# Editing a minibinder against bacterial D-aminoacyl-tRNA deacylase

Target, bacterial D-aminoacyl-tRNA deacylase: MKAVVQRVKSAVLNVDGNVVSAIDKGLCVYLGVEKGDVSTSADYLVKKIAAMRIFEDDNGKMNLSVIDIGGEVLFISQFTLCADTSGGNRPSFIGAEVPEKAKAMYDYAAVKMNELVSTKKGVFGADMQIIQHNDGPITIELQKI

Starting minibinder: RSLEIEVTLTPVKTGEETVSPMELDVSDLSDDEAFDLVNDIAAEVIDRYRPKGYTTQIRFIISDGDDELIIVIIAGPNLSPEEYAELFQ

Predicted starting complex, target first:
Amino acid sequence: MKAVVQRVKSAVLNVDGNVVSAIDKGLCVYLGVEKGDVSTSADYLVKKIAAMRIFEDDNGKMNLSVIDIGGEVLFISQFTLCADTSGGNRPSFIGAEVPEKAKAMYDYAAVKMNELVSTKKGVFGADMQIIQHNDGPITIELQKI
Amino acid sequence: RSLEIEVTLTPVKTGEETVSPMELDVSDLSDDEAFDLVNDIAAEVIDRYRPKGYTTQIRFIISDGDDELIIVIIAGPNLSPEEYAELFQ
Repeated sequence: MKAVVQRVKSAVLNVDGNVVSAIDKGLCVYLGVEKGDVSTSADYLVKKIAAMRIFEDDNGKMNLSVIDIGGEVLFISQFTLCADTSGGNRPSFIGAEVPEKAKAMYDYAAVKMNELVSTKKGVFGADMQIIQHNDGPITIELQKI
Repeated sequence: RSLEIEVTLTPVKTGEETVSPMELDVSDLSDDEAFDLVNDIAAEVIDRYRPKGYTTQIRFIISDGDDELIIVIIAGPNLSPEEYAELFQ
């Protein structure tokens, strides 16, 4: 299971010109579901993302999690994180889970994230327009194998 | 349980990377304790080098048999426009 996490001051997610979700200070989390991913993969990765200390405290030190700041998560499905580009100019997505299973895992992971921190969702499989006010920038890539 | 660490520091002024690999035996740590160590090391490196005009990349690999957590943290420099200008004098 792969994730890309970006620290934001705000983010807005649109589908077909309509606002679906918006957050203030927190994280944009892009989730890629791989073949062989299980619910415990999601439980583990969600816990680590929520606990990661990537926000500055009152002394300017990297000491606070998204939970500690009372932040929000925008939780976005992104199967293209499963791209294998090692085999030429065309990405391979063989490692990506099939859409039905990927959606079920994404929905499960979003519920688990929302148990830890206020979480807003994208729309699985939609063409999403996302506007982020990145903070830092700070970008984290995670993979649970 | 092991913890592999790779710190890549790239100064904005020169673009010349410094790569510092390290491996720690964390057999005495739980998964949560190993992750707390990841947080502590990441904070120390980021807090030290971002104000000095570095892009900081830190790769962590926590391995426990067949189980693996890979984390890559990329933090840009935290400089004012005046501090950026001073690097190019």

Every structure and effect on binding here was computed, and none was measured.

## Trial 1: p.Phe35Ile/p.Asp67Arg/p.Leu69Val

In the predictions, p.Phe35Ile/p.Asp67Arg/p.Leu69Val looked like a far worse binder than the starting design, which was kept. The variant could not be placed reliably on the target.

Originally, Phe35 in the binder's first helix lay against target Lys48, Ala51 and Met52. In the binder's fourth strand, Leu69 touched target Tyr44 and Lys48, and Asp67 formed a salt bridge with target Lys144. Shrinking the hydrophobic side chains and reversing that charge could each have hurt, but their effects were not separated.

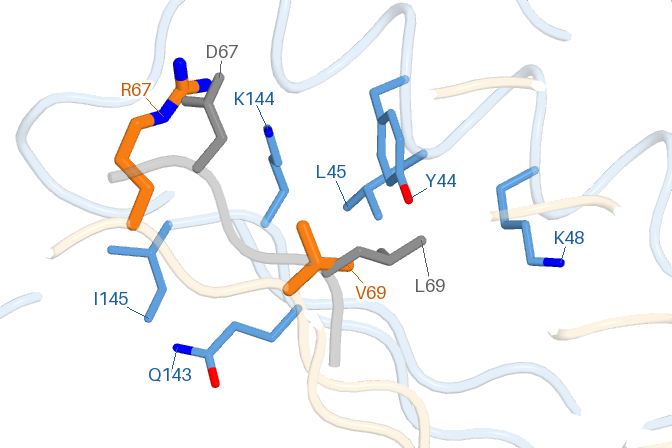
The p.Leu69Val and p.Asp67Arg edits near target Tyr44, Lys48 and Lys144, with old side chains gray, new ones orange and target residues blue. Dashes in these pictures mark polar contacts in a single prediction; the text goes by what most predictions agree on, which may be fewer bonds.

## Trial 2: p.Ala43Trp/p.Ile74Arg

The p.Ala43Trp/p.Ile74Arg variant was expected to bind on par with the best design so far, and was not adopted.

In the binder's helix, Ala43 had touched only target Met62. Tryptophan also reached target Ile54 and Ile138 and hydrogen-bonded to the Arg53 backbone. On the strand, Arg74 kept the backbone bond to target Thr139 and added a salt bridge with Glu141. However, binder Asp47 lost its hold on target Lys61 and Met62, and binder Phe35 lost target Ala51, so gains and losses may have canceled.

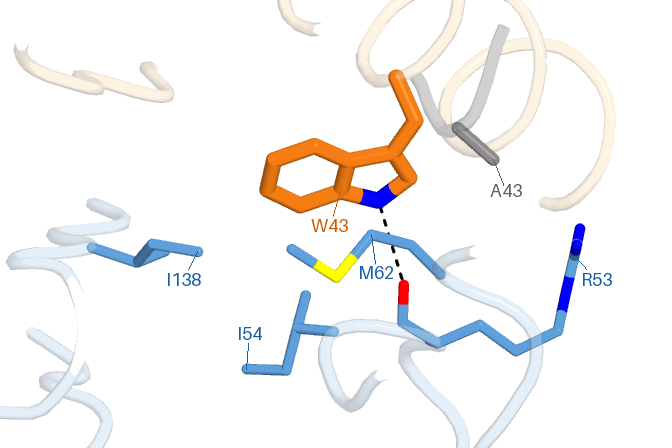
The p.Ala43Trp edit with target Arg53, Ile54, Met62 and Ile138.

## Trial 3: p.Ile70Glu/p.Ile71Thr

For p.Ile70Glu/p.Ile71Thr, the computed effect on binding was strongly unfavorable, and the edits were dropped. No trustworthy bound arrangement emerged.

Both positions belonged to the binder strand that paired with the target's C-terminal strand. Ile70 had bonded backbone to backbone with target Gln143, while Ile71 rested against target Met52 and Leu142. Threonine offers less hydrophobic surface and glutamate favors strands less than isoleucine does, so either might have weakened the pairing.

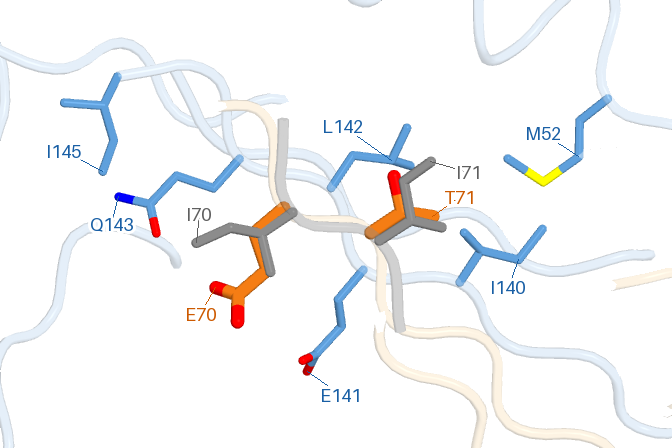
The p.Ile71Thr and p.Ile70Glu edits beside target Met52, Leu142 and Gln143.

## Trial 4: p.Asp32Thr/p.Asp47Gln

With p.Asp32Thr/p.Asp47Gln, predicted affinity decreased relative to the best design so far, so both aspartates stayed.

Binder Asp32 had formed salt bridges with target Lys47 and Lys48, whereas threonine only grazed Lys48. Further along the helix, Asp47 had touched target Lys61 and hydrogen-bonded to the Met62 backbone, whereas glutamine merely brushed Lys61. New contacts from binder Ile46 to target Met62 and binder Arg50 to target Gly136 apparently did not make up for removing negative charge from opposite these lysines.

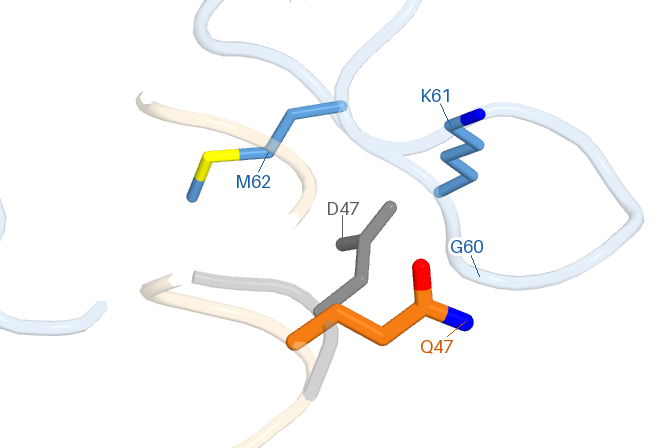
The p.Asp47Gln edit next to target Gly60, Lys61 and Met62.

## Trial 5: p.Thr56Val

The modeled effect of p.Thr56Val on binding was neutral, and the starting design remained the best so far.

Position 56, in the binder's third strand, made no lasting contact with the target as either residue. Swapping a hydroxyl for a methyl preserved the branched shape and presumably changed little at the interface.

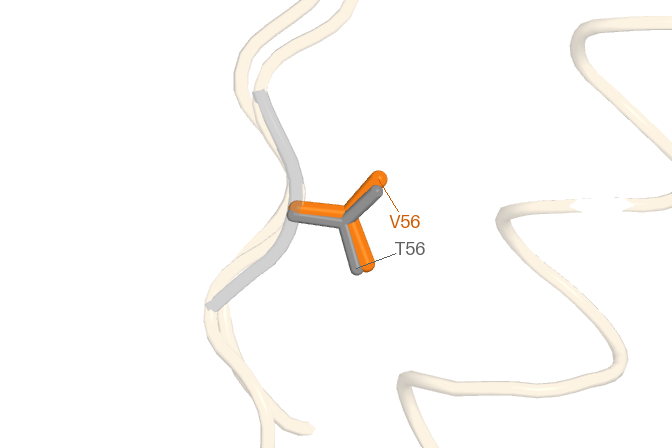
The p.Thr56Val edit, with no target residue near enough to draw.

## Trial 6: p.Val45Ile/p.Gly76Pro

The p.Val45Ile/p.Gly76Pro variant looked like a better binder in the predictions and became the best design so far.

Binder Gly76, in the loop after the fourth strand, had made a backbone hydrogen bond to target Pro137. Proline lacks the amide hydrogen, and instead nestled against target Gly136 and Pro137, possibly stiffening the loop too. Helix position 45 stayed clear of the target, so any contribution from it was presumably indirect. Binder Asn39 also gained a hydrogen bond to the target's Ala51 backbone. Neither edit could be credited alone.

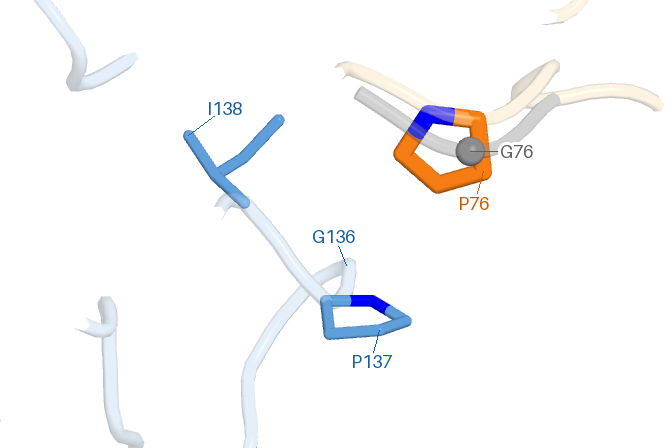
The p.Gly76Pro edit against target Gly136, Pro137 and Ile138.

## Trial 7: p.Asp31Glu/p.Asp67Glu

The p.Asp31Glu/p.Asp67Glu variant was expected to bind more weakly than the best design so far, and was set aside.

Like the aspartate before it, binder Glu31 touched and hydrogen-bonded to target Tyr44 and formed a salt bridge with Lys48. Binder Glu67 likewise kept the bridge to target Lys144. Only the bond from binder Asn39 to target Ala51 disappeared. The contacts explained little here, although longer, more flexible side chains may cost more to hold in place.

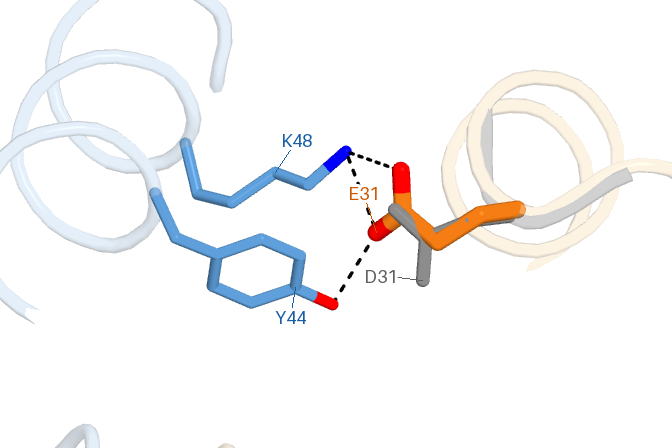
The p.Asp31Glu edit facing target Tyr44 and Lys48.

## Trial 8: p.Asp31Ala

For p.Asp31Ala, the computed effect was strongly unfavorable compared with the best design so far, and Asp31 was retained.

Alanine at this helix position lost the hydrogen bond and packing with target Tyr44, and only faint contact with Lys48 remained of the salt bridge. Binder Asn39 again let go of target Ala51. This single edit suggested that a carboxylate serving both the tyrosine and the lysine was a major anchor.

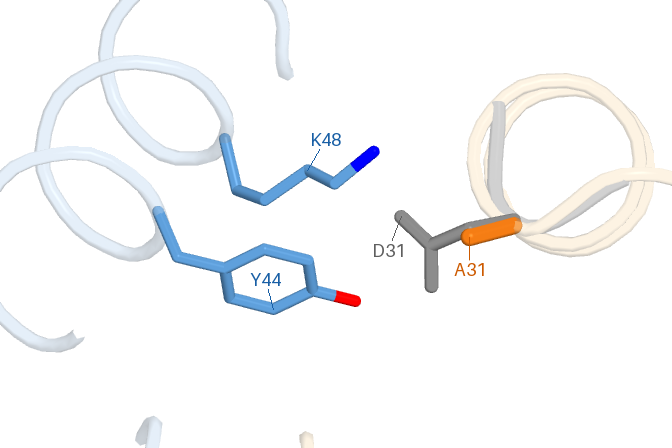
The p.Asp31Ala edit with target Tyr44 and Lys48.

## Trial 9: p.Arg50Ala

With p.Arg50Ala, predicted affinity stayed about where it was, and the best design so far was unchanged.

In the binder's helix, Arg50 had formed a salt bridge with target Glu56 while sitting close to the positively charged target Arg7. Alanine did neither, so losing an attraction and a repulsion together may have evened out. Elsewhere, the bond from binder Asn39 to target Ala51 went, and binder Asp36 gained a backbone bond to target Arg53.

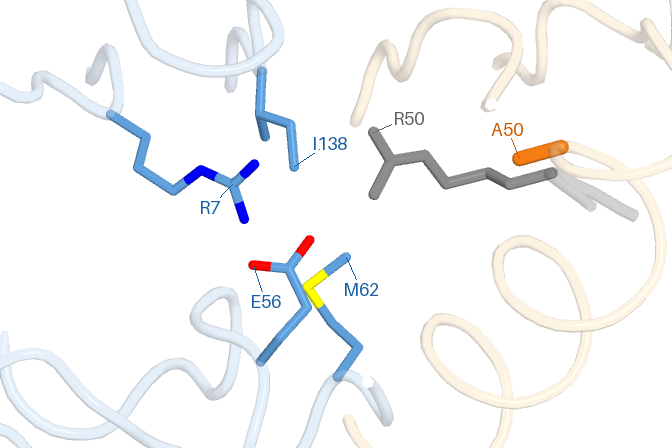
The p.Arg50Ala edit near target Arg7, Glu56, Met62 and Ile138.

## Trial 10: p.Ile74Ser

The modeled effect of p.Ile74Ser on binding was favorable, making this the best design so far.

Both residues made the same backbone bond from the binder's strand to target Thr139, so the contacts did not explain the gain. A small polar side chain may simply have suited this spot better than isoleucine. The bond from binder Asn39 to target Ala51 was lost here too, which argued against blaming it for the earlier declines.

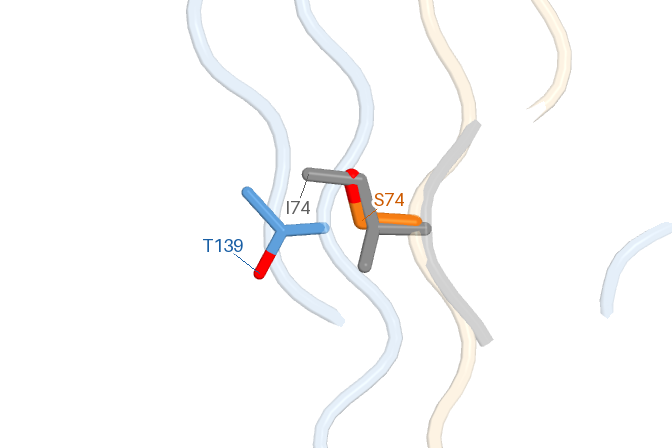
The p.Ile74Ser edit opposite target Thr139.

## Trial 11: p.Glu68Tyr/p.Ile70Arg/p.Ile71Asn

In the predictions, p.Glu68Tyr/p.Ile70Arg/p.Ile71Asn looked like a much poorer binder than the best design so far, and was discarded. Its position on the target was too uncertain to read contacts from.

Binder Glu68 and Ile70 had paired through their backbones with target Ile145 and Gln143, and binder Ile71 had touched target Leu142. As in trial 3, both isoleucines became polar or charged. Backbone bonds need a well-formed strand, and these side chains may have failed to support one, though no single edit was isolated.

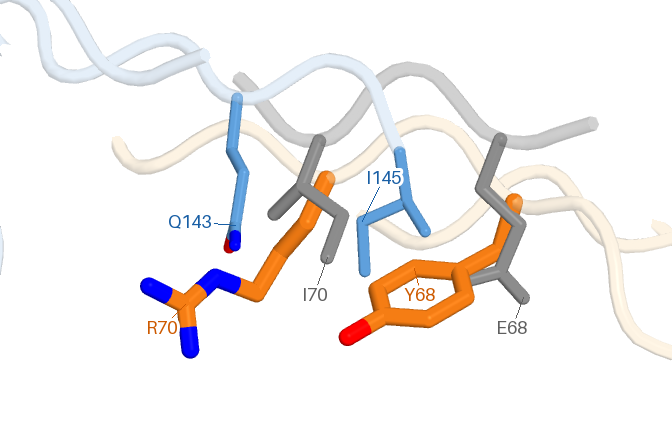
The p.Glu68Tyr and p.Ile70Arg edits alongside target Gln143 and Ile145.

## Trial 12: p.Ala75Phe

The p.Ala75Phe variant was expected to bind more weakly than the best design so far, so alanine stayed.

Near the end of the binder's strand, Ala75 had lightly touched target Pro137 and Ile138. Despite its size, phenylalanine only skimmed Ile138. Binder Ile46 and Asp36 gained contacts with target Met62 and Arg53 respectively, but binder Asp47 lost its bond to the Met62 backbone. The ring may have nudged the helix without finding a pocket of its own.

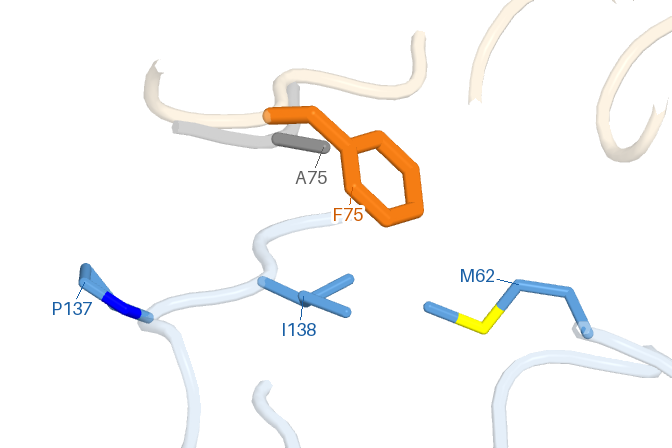
The p.Ala75Phe edit near target Met62, Pro137 and Ile138.

## Trial 13: p.Phe35Ile

For p.Phe35Ile alone, the computed effect was strongly unfavorable against the best design so far, and the edit was dropped. No dependable complex was obtained.

Binder Phe35 had spanned target Lys48, Ala51 and Met52. Isoleucine is hydrophobic too, but shorter and branched near the backbone, so it probably could not cover the same patch. This edit might have been enough to explain trial 1, without clearing the other edits made there.

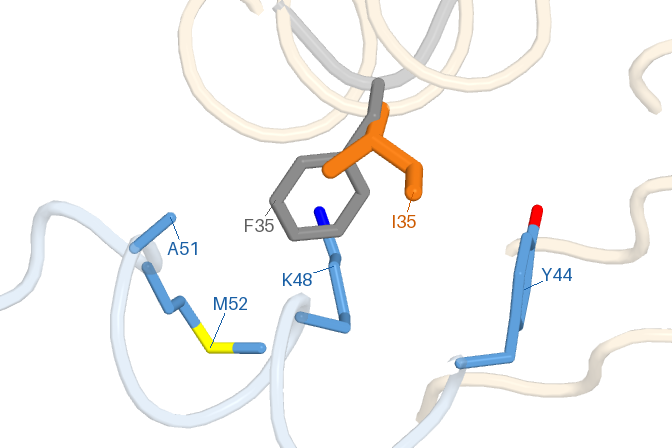
The p.Phe35Ile edit among target Tyr44, Lys48, Ala51 and Met52.

## Trial 14: p.Ala43Ile/p.Ala75Leu

With p.Ala43Ile/p.Ala75Leu, predicted affinity fell far below that of the best design so far, and neither edit was kept.

Binder Ile43 still touched target Met62, Leu75 now reached Met62 and Ile138, and binder Ile46 also met Met62. Meanwhile, binder Asp47 lost its bond to that residue's backbone, and binder Arg50 moved away from target Glu56 and Arg7. Crowding around Met62 may have displaced the end of the helix. Size at position 43 was unlikely to be the whole story, since tryptophan had been tolerated in trial 2.

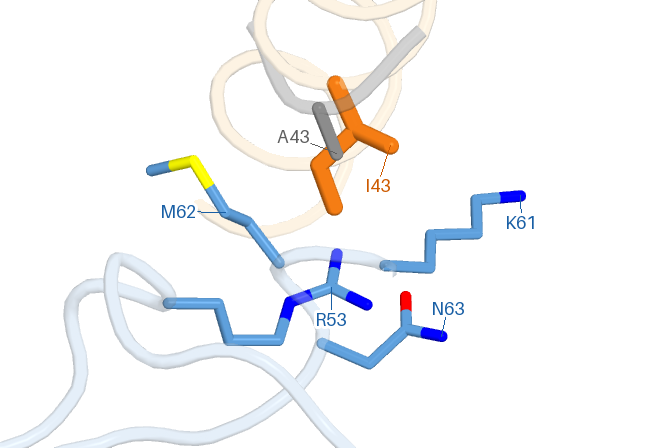
The p.Ala43Ile edit with target Arg53, Lys61, Met62 and Asn63.

## Trial 15: p.Asp67Glu/p.Pro76Ala

The modeled effect of p.Asp67Glu/p.Pro76Ala was neutral, leaving the best design so far in place.

Binder Glu67 kept the salt bridge to target Lys144. Binder Ala76 gave up proline's contact with target Gly136, but still touched Pro137 and restored the backbone bond to it, plausibly an even trade. Unless the edits offset each other, this pointed to Glu31 as the likelier problem in trial 7.

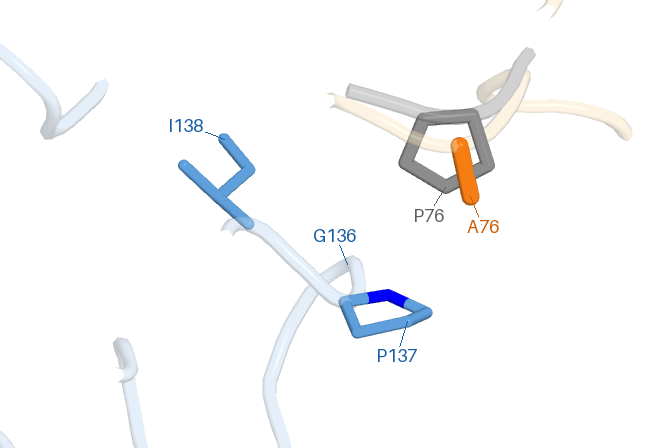
The p.Pro76Ala edit beside target Gly136, Pro137 and Ile138.

## Trial 16: p.Ala43Gly/p.Ile46Leu/p.Ile61Val

The p.Ala43Gly/p.Ile46Leu/p.Ile61Val variant looked like a better binder in the predictions and replaced the best design so far.

Within the binder's helix, contact with target Met62 changed hands: Gly43 largely withdrew, while Leu46 made solid contact where isoleucine had hardly reached. Binder Asn39 regained its bond to the target's Ala51 backbone and also touched Met52. Binder position 61, in the third strand, remained away from the target. The helix may have seated more snugly, but the edits were tested only together.

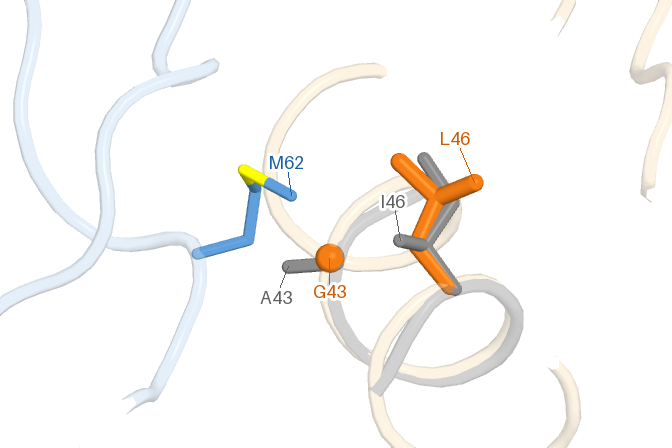
The p.Ala43Gly and p.Ile46Leu edits around target Met62.

## The final design and what this target favors

The best design overall came from trial 16 and carried p.Ala43Gly/p.Val45Ile/p.Ile46Leu/p.Ile61Val/p.Ile74Ser/p.Gly76Pro. It was predicted to bind far better than the starting design, with a confidently modeled interface.

Final sequence: RSLEIEVTLTPVKTGEETVSPMELDVSDLSDDEAFDLVNDIAGEILDRYRPKGYTTQIRFVISDGDDELIIVISAPPNLSPEEYAELFQ

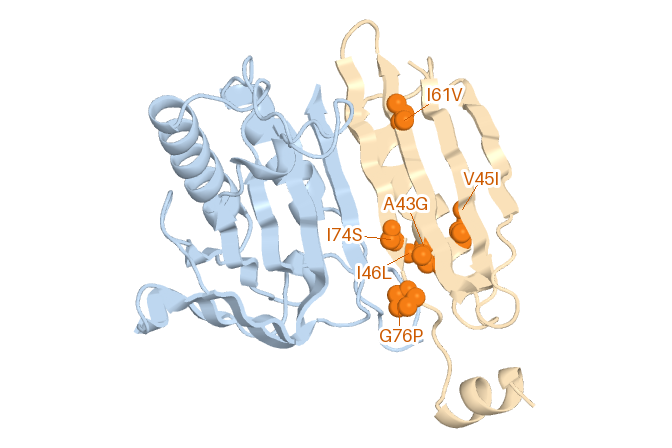
The whole final complex, with the target pale blue, the binder pale orange and side chains that differ from the start as orange spheres.

The predictions favored a binder that gripped with both a helix and a strand. On the helix, the clearest requirements were aromatic Phe35 over target Lys48, Ala51 and Met52, and an acid at position 31, preferably aspartate, for target Tyr44 and Lys48. Asp32 and Asp47 were favored at least as a pair, facing the target's lysines and Met62 backbone. Binder Asn39 and Asp40 engaged target Arg53 but were never varied, while Arg50 appeared dispensable.

On the strand, binder positions 68, 70, 72 and 74 paired with the target's backbone from Ile145 to Thr139, with hydrophobic Leu69, Ile71 and Ile73 against target Tyr44, Leu142 and Ile140. The predictions favored serine over isoleucine at 74 and a small residue at 75, and appeared to accept either acid at 67 and proline or alanine at 76. Near target Met62, the favored combination included binder Gly43 and Leu46.

The changes to avoid, by these predictions, were replacing Phe35 with isoleucine, stripping the helix's acidic anchors, making positions 70 and 71 polar together, and adding bulk at 75.